# Fitting an antibody Fv to a DUF2750 surface

How can a binder cover nonpolar side chains while satisfying the charges between them? That is the problem at this helical site on a DUF2750 domain-containing protein from Corallincola, where leucine, valine, proline and aromatic rings lie among acids and lysines. Shielding the first group from water is generally favorable, but burying a charge without a partner is costly.

Target sequence: MTDTAKNTTALFGEKSETRYEAFLEMALAAEQVWVLKDDEGCLIVTSGDEECLPVWPSEDAAAACAIADWKGLEPLAVSLVDWMEKWLPGMEKDDRVVAVFPNLAGESLVVSASELYAELDA

Starting Fv: VH: EVKLVESGGGLVQPGGSLRLSCATSGFSFNLFFMAWVRQPPGKALEWLAFIRTSISGYTTDYSASVKGRFTISRDNSQSILYLQMNTLRAEDSATYYCARVDVMDNSLDYWGQGTLVTVSA VL: QVLMTQTPLSLPVSLGDQASISCRSSQSLLDSDGDNLLEWYLQKPGQSPKLLIYKASNRASGVPDRFSGSGSGTDFTLKISRVEAEDLGVYYCFQSFSTPPTFGGGTKLEIK

This is the structural model for those sequences.
Amino acid sequence: MTDTAKNTTALFGEKSETRYEAFLEMALAAEQVWVLKDDEGCLIVTSGDEECLPVWPSEDAAAACAIADWKGLEPLAVSLVDWMEKWLPGMEKDDRVVAVFPNLAGESLVVSASELYAELDA
Amino acid sequence: EVKLVESGGGLVQPGGSLRLSCATSGFSFNLFFMAWVRQPPGKALEWLAFIRTSISGYTTDYSASVKGRFTISRDNSQSILYLQMNTLRAEDSATYYCARVDVMDNSLDYWGQGTLVTVSA
Amino acid sequence: QVLMTQTPLSLPVSLGDQASISCRSSQSLLDSDGDNLLEWYLQKPGQSPKLLIYKASNRASGVPDRFSGSGSGTDFTLKISRVEAEDLGVYYCFQSFSTPPTFGGGTKLEIK
């Protein structure tokens, strides 16, 4: 059992700001990120006028959030290079924002594609 | 509104140099690959050069026709793309376009209006 | 590197006709994901080129559905089901599979 699996539950209990910083660190170390998908495409959550793509730093964290309204969705790995070169620019084109490391209640910081790019590039 | 505007074209003698600029607005410039394409009067489009983003180290590729003579570069703080053209030849006479690259779709999705370069004795 | 051959060089049509433009590459443009990395651009008189089709068959945003792309591997076709005056100009195919990327020689669509 790795420290990542042990820390997933503890990290869900942290503030959204703490999970955001953990996401940046873990994504850079693993050189990949995780989203949820079904046969129709990736999970997009609408809140008011905004479309958000949830993203997680690990498969286990993404899978843990595949509950309730998101039940039946499956984790998809995206390499960090593809995230930065394809997904983030694509989200900007589609006027989508990123929900970073949501907890089991769906709470997270939400950031623009360009802001997240800059933070991952720092 | 995505906007690309080339400038810096003009008349230049063979062997001379010229720097083209492409001012961009309406999108987050740092997220996108950028390219230069040219078109001699009455002739086909020719891809020239391509510059990547920070995660890939701003690496570049050039067509054989310009490699070693032209340099693509970018200033992300000002959102400007450049083309430094050295050792110009008559066959470099063309309208020069900058374009935004969409890596997901493998396309040049927005183009500027072009700037004319004439290389003549 | 990759040679892109367009036919015909000039295509005179009447308004309302169907038009068909061919593009052939010197090597396959099919990538490991099953995508054909072939695009079509239209350059209207006095304008910059604009993207019409990407990945051989996908229409870019705002492109009317009378435009369709087809083909795979080395042989590609752009079809216009009912030509309108705004469709006149030069059509270019473009491969993005192999570096350097290359354009075809162009096909001029004109009224006659």

All structures here are computed, and every effect on binding is estimated from the modelled interface rather than measured. Binder residues carry their chain name, VH or VL, and residues without one belong to the target. Numbering is sequential along each chain. Every round mutates the working design, meaning the best so far, and is compared with it.

At the start, VH supplies the contacts. CDR-H1 lies against P89, E92 and Y117, CDR-H2 meets V81, M84, E85 and D121, and CDR-H3 faces K86 and K93.

## The serines facing the target's acids

What happens with VH S28Q + F33W, both in CDR-H1? The variant ranks far lower. VH S28 hydrogen-bonds to E92 through its backbone and side chain, and glutamine gives this up to rest against S114. Tryptophan keeps the contact VH F33 has with E85 and adds a hydrogen bond. Nearby, VH L31 leaves A113 and VH T53 loses its bond to Y117. Releasing E92 may be the cost, but the mutations are not tested separately.

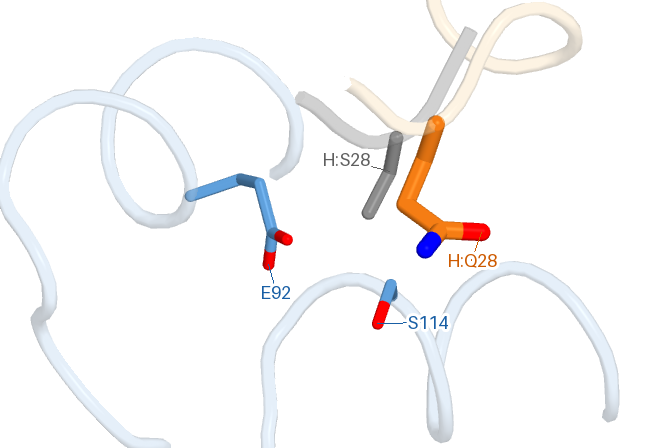
VH S28Q near E92 and S114, with the old side chain gray, the new one orange and the target's residues blue. Throughout, dashed lines are the polar contacts of just the one model drawn; the discussion ignores those that don't recur across predictions.

How does VH S54R fare in CDR-H2? It is predicted to be very harmful. The serine's hydrogen bond to D121 gives way to a salt bridge, packing and a bond to that residue's backbone. VH N30 gains contact with Y117, but VH I55 loses V81, and the contacts of VH L31 with A113 and VH T53 with Y117 go again. The charge suits D121, so the likelier trouble is a long side chain displacing its neighbors.

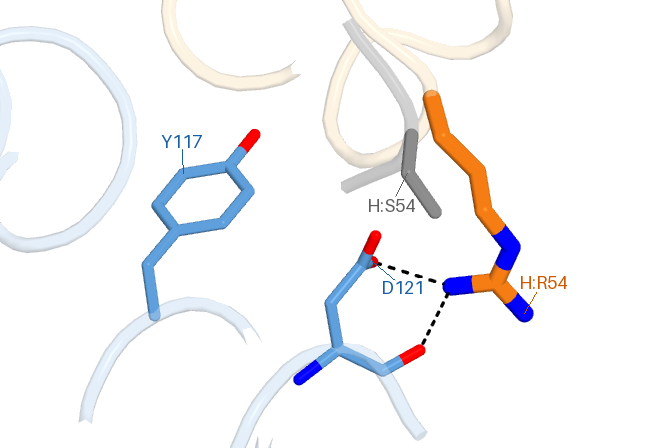
VH S54R with the target's Y117 and D121.

## Around P89, E92 and K93

What comes of VH F32Y + R100Y, which puts tyrosines in CDR-H1 and CDR-H3? This pair ranks lower. VH Y32 keeps the phenylalanine's contacts with P89 and K93 and adds hydrogen bonds to E92 and the P89 backbone. VH Y100 removes a positive charge from beside K93, which it only grazes. VH T53 switches from Y117 to E85, and the VH N30 backbone bonds to Y117. Much of this looks favorable, so the contacts do not explain the result.

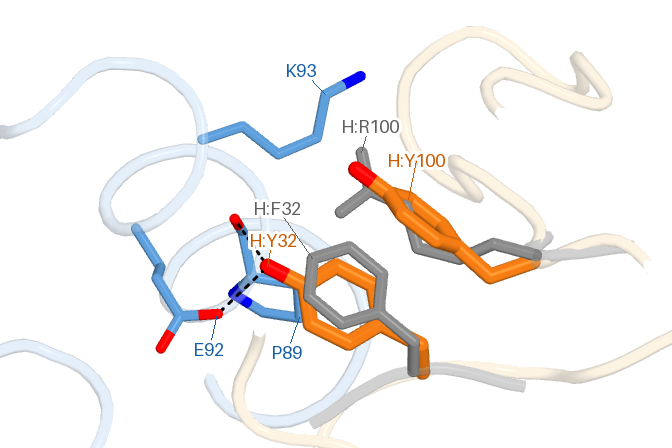
VH F32Y + R100Y beside the target's P89, E92 and K93.

And the adjacent CDR-H1 mutations VH L31F + F32Y? Together they rank far below the working design. VH L31 sits among P89, E92, A113, S114 and Y117, and phenylalanine also reaches L88. However, VH Y32 now only brushes the target, and the VH S28 backbone loses its bond to E92. Enlarging both side chains may keep the loop from seating properly.

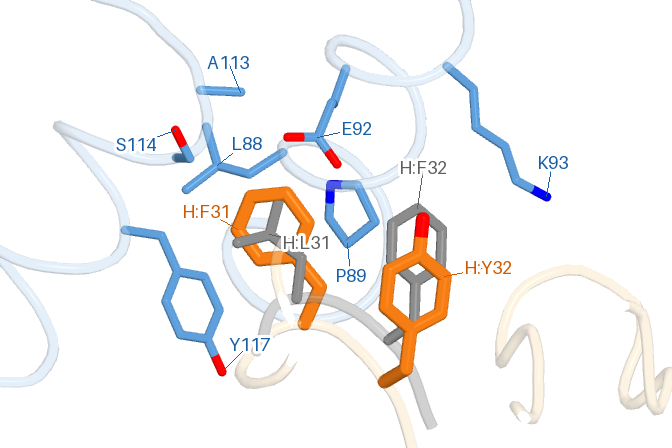
VH L31F + F32Y among the target's L88, P89, E92, K93, A113, S114 and Y117.

What does VH F27A + S54K do? It is predicted to be strongly harmful. Beforehand, VH F27 in CDR-H1 has only a glancing contact with E92, while VH S54 bonds to D121. The mutant cannot be placed reliably on the target, so its contacts are unknown. The phenylalanine may support its own loop, or lysine may be too long, as arginine seems to be.

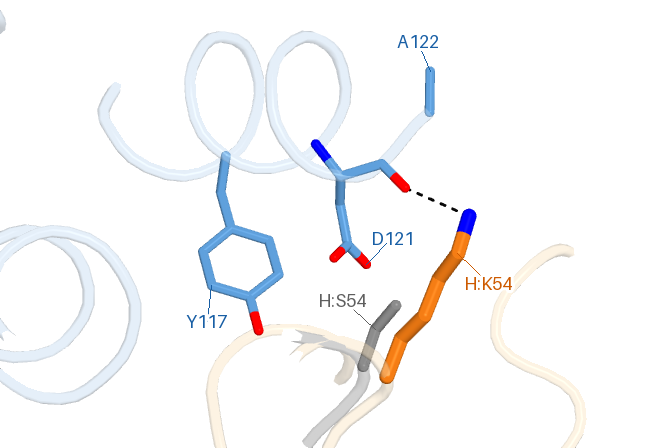
VH S54K with the target's Y117, D121 and A122.

Where does VH S28T + D102T land? It ranks higher, and both mutations enter the working design. VH T28 preserves the serine's bonds to E92 and, being larger by a methyl group, also leans on S114. In CDR-H3, VH T102 stays against K93 without the aspartate's salt bridge. VH I55 gains L80, VH M104 gains W87, and the VH N30 backbone bonds to Y117.

Broader packing may explain the gain, though neither mutation can be credited alone. VH L31 loses A113 and VH T53 loses Y117 here too, so those losses by themselves are unlikely to explain the earlier drops.

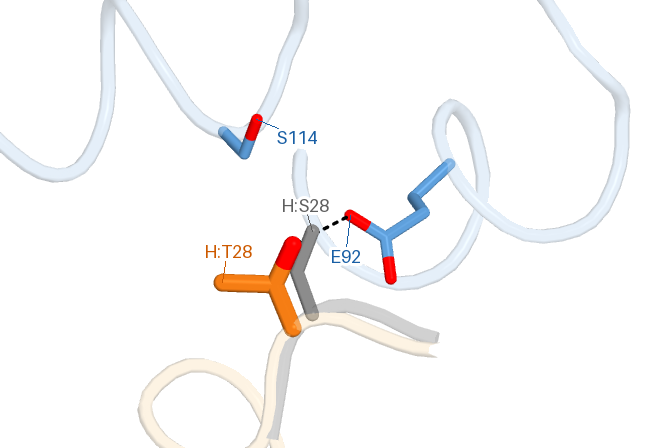
VH S28T next to the target's E92 and S114.

How does the updated design respond to VH L31F + S54R? The combination is predicted to be very harmful. It replaces the leucine lying against P89 and Y117 and the serine bonded to D121, and no trustworthy arrangement of the complex emerges. Excess bulk is a plausible cause, consistent with the earlier rounds containing either mutation.

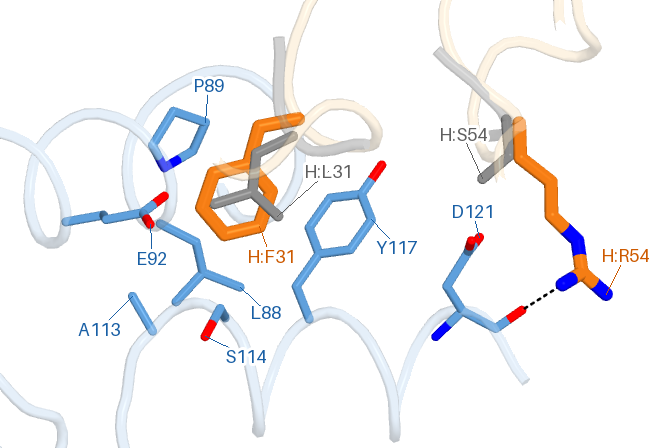
VH L31F + S54R with target residues including L88, P89, Y117 and D121.

What is the effect of VH D105G in CDR-H3? The design ranks much lower. In the working design, VH D105 forms a salt bridge with K93, whereas glycine makes no lasting contact. VH F32 also loses K93 and VH M104 loses K86, while VH T53 and VH V103 pick up E85. The aspartate probably anchors the loop, and glycine's flexibility may add to the disruption.

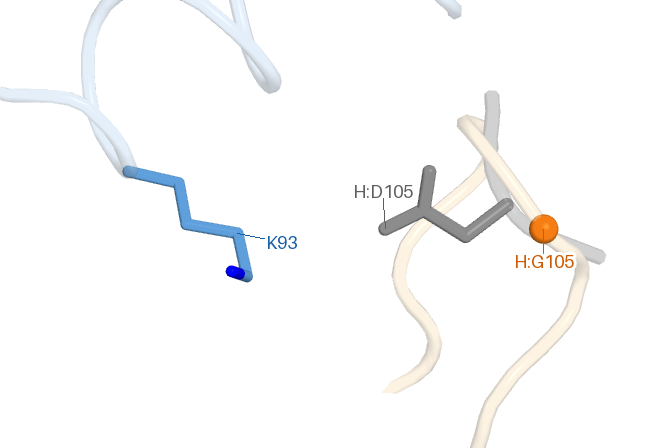
VH D105G and the target's K93.

What about VH L31M in CDR-H1? This mutation is predicted to be helpful and joins the working design. Methionine retains the leucine's contacts with P89, E92, S114 and Y117 and extends to L88, while VH T53 gains a hydrogen bond to E85. Phenylalanine also reaches L88, so a flexible, unbranched chain may simply fit more easily. That comparison is tentative, because VH L31F is only tried with other mutations.

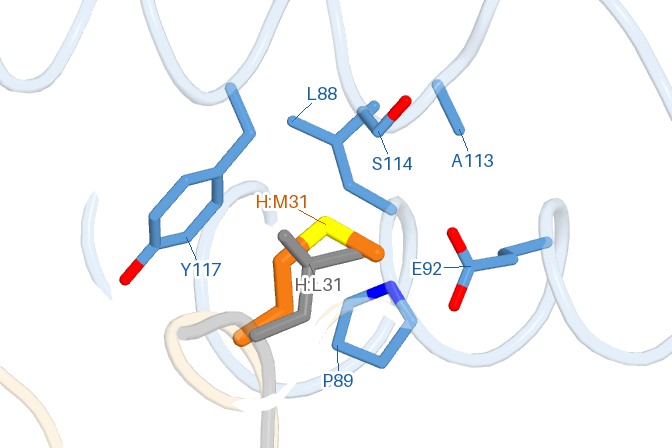
VH L31M among the target's L88, P89, E92, A113, S114 and Y117.

## Along E85, K86 and K93

What follows from lengthening an acid with VH D105E? The change is predicted to be harmless but brings no gain, so aspartate stays. Glutamate keeps the salt bridge to K93, although VH M104 slips off W87. Set beside the glycine result, this suggests that charge matters more here than exact length.

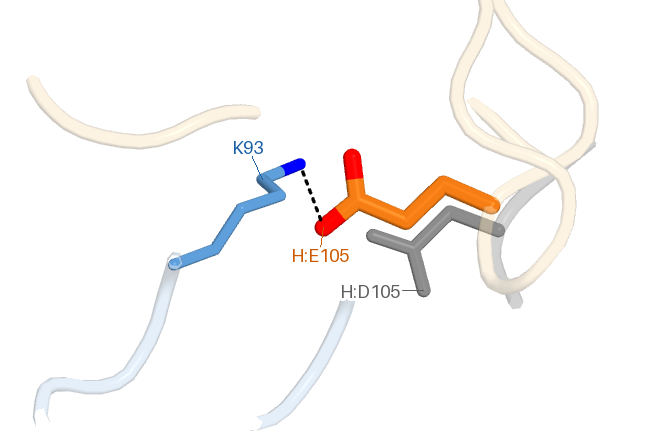
VH D105E and the target's K93.

How does VH T53K in CDR-H2 turn out? It ranks far lower. The threonine hydrogen-bonds to E85, and lysine could in principle pair with that acid, but the modelled complex is too uncertain to show any contacts. There may be room here only for a short side chain.

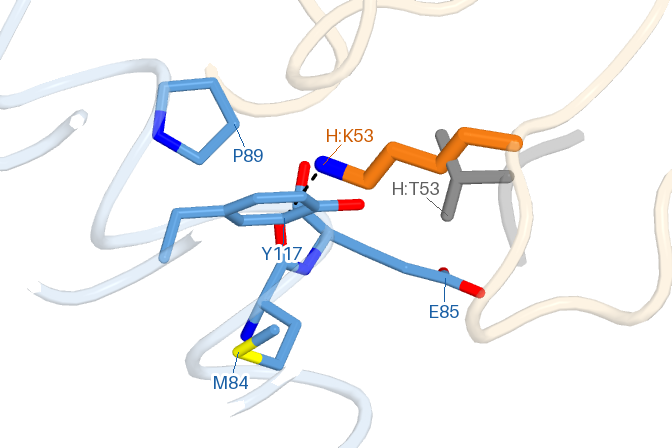
VH T53K near the target's M84, E85, P89 and Y117.

What if VH F33V + V103M shrinks a CDR-H1 residue and lengthens one in CDR-H3? The ranking is essentially unchanged, and neither mutation is kept. Valine surrenders most of the contact between VH F33 and E85, while VH M103 lies against K86 as its predecessor does. VH T53 adds packing and a backbone hydrogen bond to E85, perhaps compensating for the missing ring.

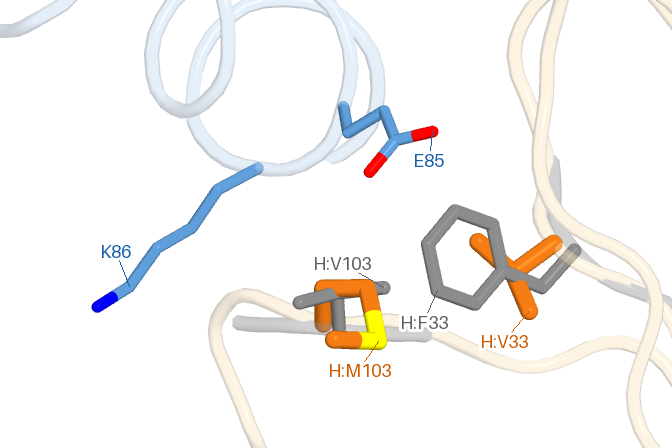
VH F33V + V103M with the target's E85 and K86.

And VH V103M alone? It is predicted to be harmless, with no advantage, and is not carried forward. Either side chain rests on K86, which suggests that valine already supplies the useful nonpolar contact.

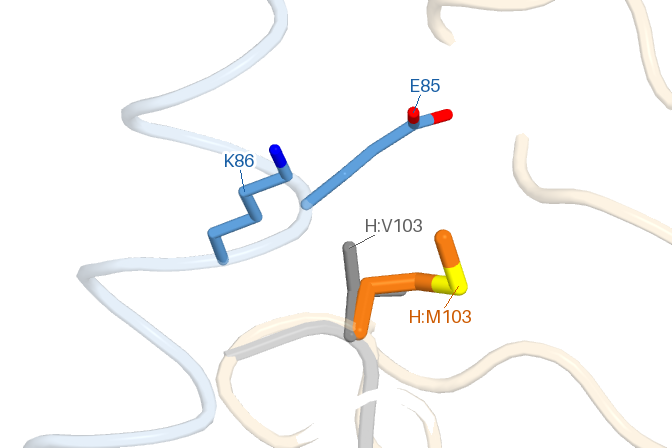
VH V103M beside the target's E85 and K86.

What happens when VH T102E returns an acid to this CDR-H3 position? The variant ranks lower, so threonine remains. Glutamate keeps the contact with K93 and adds a salt bridge, which does not explain the drop. Since VH D105 and VH D109 already pair with that lysine, another acid may bring more repulsion and burial cost than benefit. This would also fit the earlier gain when VH D102 is replaced alongside VH S28.

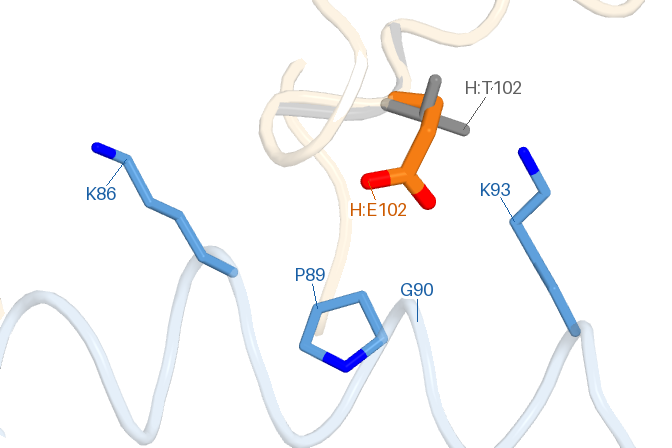
VH T102E near the target's K86, P89, G90 and K93.

How does VH R52K, an exchange of positive residues in CDR-H2, compare? It ranks about level with the working design and is not adopted. Both side chains only skim E85, so the swap probably alters little at the interface.

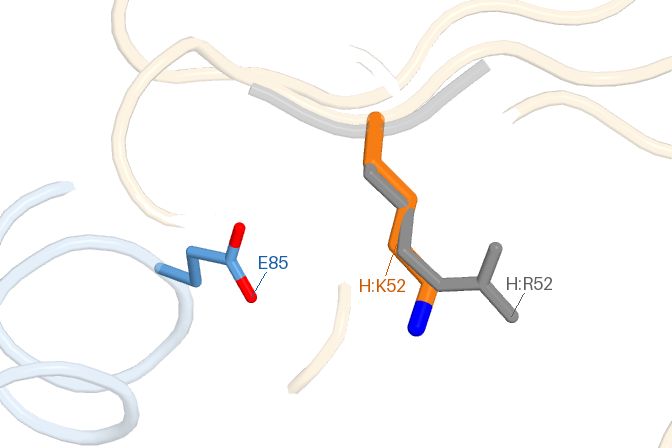
VH R52K and the target's E85.

## The interface as a whole

The best design carries VH S28T + L31M + D102T, with VL unchanged. It ranks far higher than the start, and its interface is predicted with confidence.

Final Fv: VH: EVKLVESGGGLVQPGGSLRLSCATSGFTFNMFFMAWVRQPPGKALEWLAFIRTSISGYTTDYSASVKGRFTISRDNSQSILYLQMNTLRAEDSATYYCARVTVMDNSLDYWGQGTLVTVSA VL: QVLMTQTPLSLPVSLGDQASISCRSSQSLLDSDGDNLLEWYLQKPGQSPKLLIYKASNRASGVPDRFSGSGSGTDFTLKISRVEAEDLGVYYCFQSFSTPPTFGGGTKLEIK

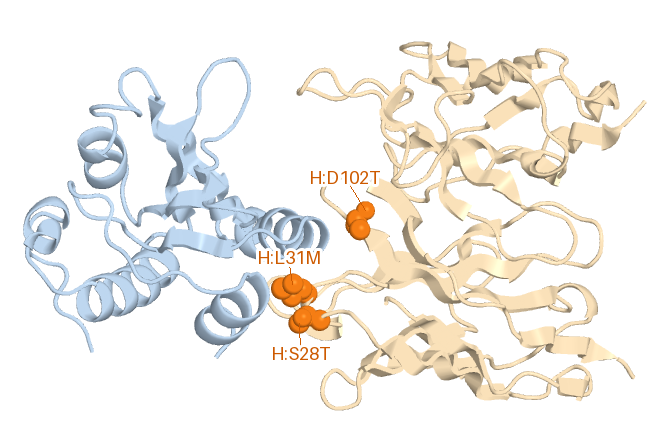
The whole final complex, with the target pale blue, the binder pale orange and the side chains that differ from the start as orange spheres.

In CDR-H1, the predictions favor a small hydroxyl residue at VH 28 that keeps its bonds to E92, and a flexible nonpolar one at VH 31 that reaches L88 while covering P89 and Y117. In CDR-H2, they favor short polar residues at VH 53 and VH 54, facing E85 and D121. VH I55 covers L80, V81 and M84, and VH S56 bonds to E85, though neither is varied.

In CDR-H3, the favored arrangement has an acid at VH 105 joining VH D109 at K93, a neutral threonine at VH 102, and nonpolar residues at VH 103 and VH 104 over K86 and W87. VH 33, VH 52 and VH 103 tolerate some change.

The predictions argue against long positive side chains at VH 53 or VH 54, glycine at VH 105, glutamate at VH 102 and, less certainly, added aromatic bulk in CDR-H1. Overall, they favor modest extensions of packing that preserve the bonds to E92 and K93 over adding a salt bridge wherever the target offers a charge.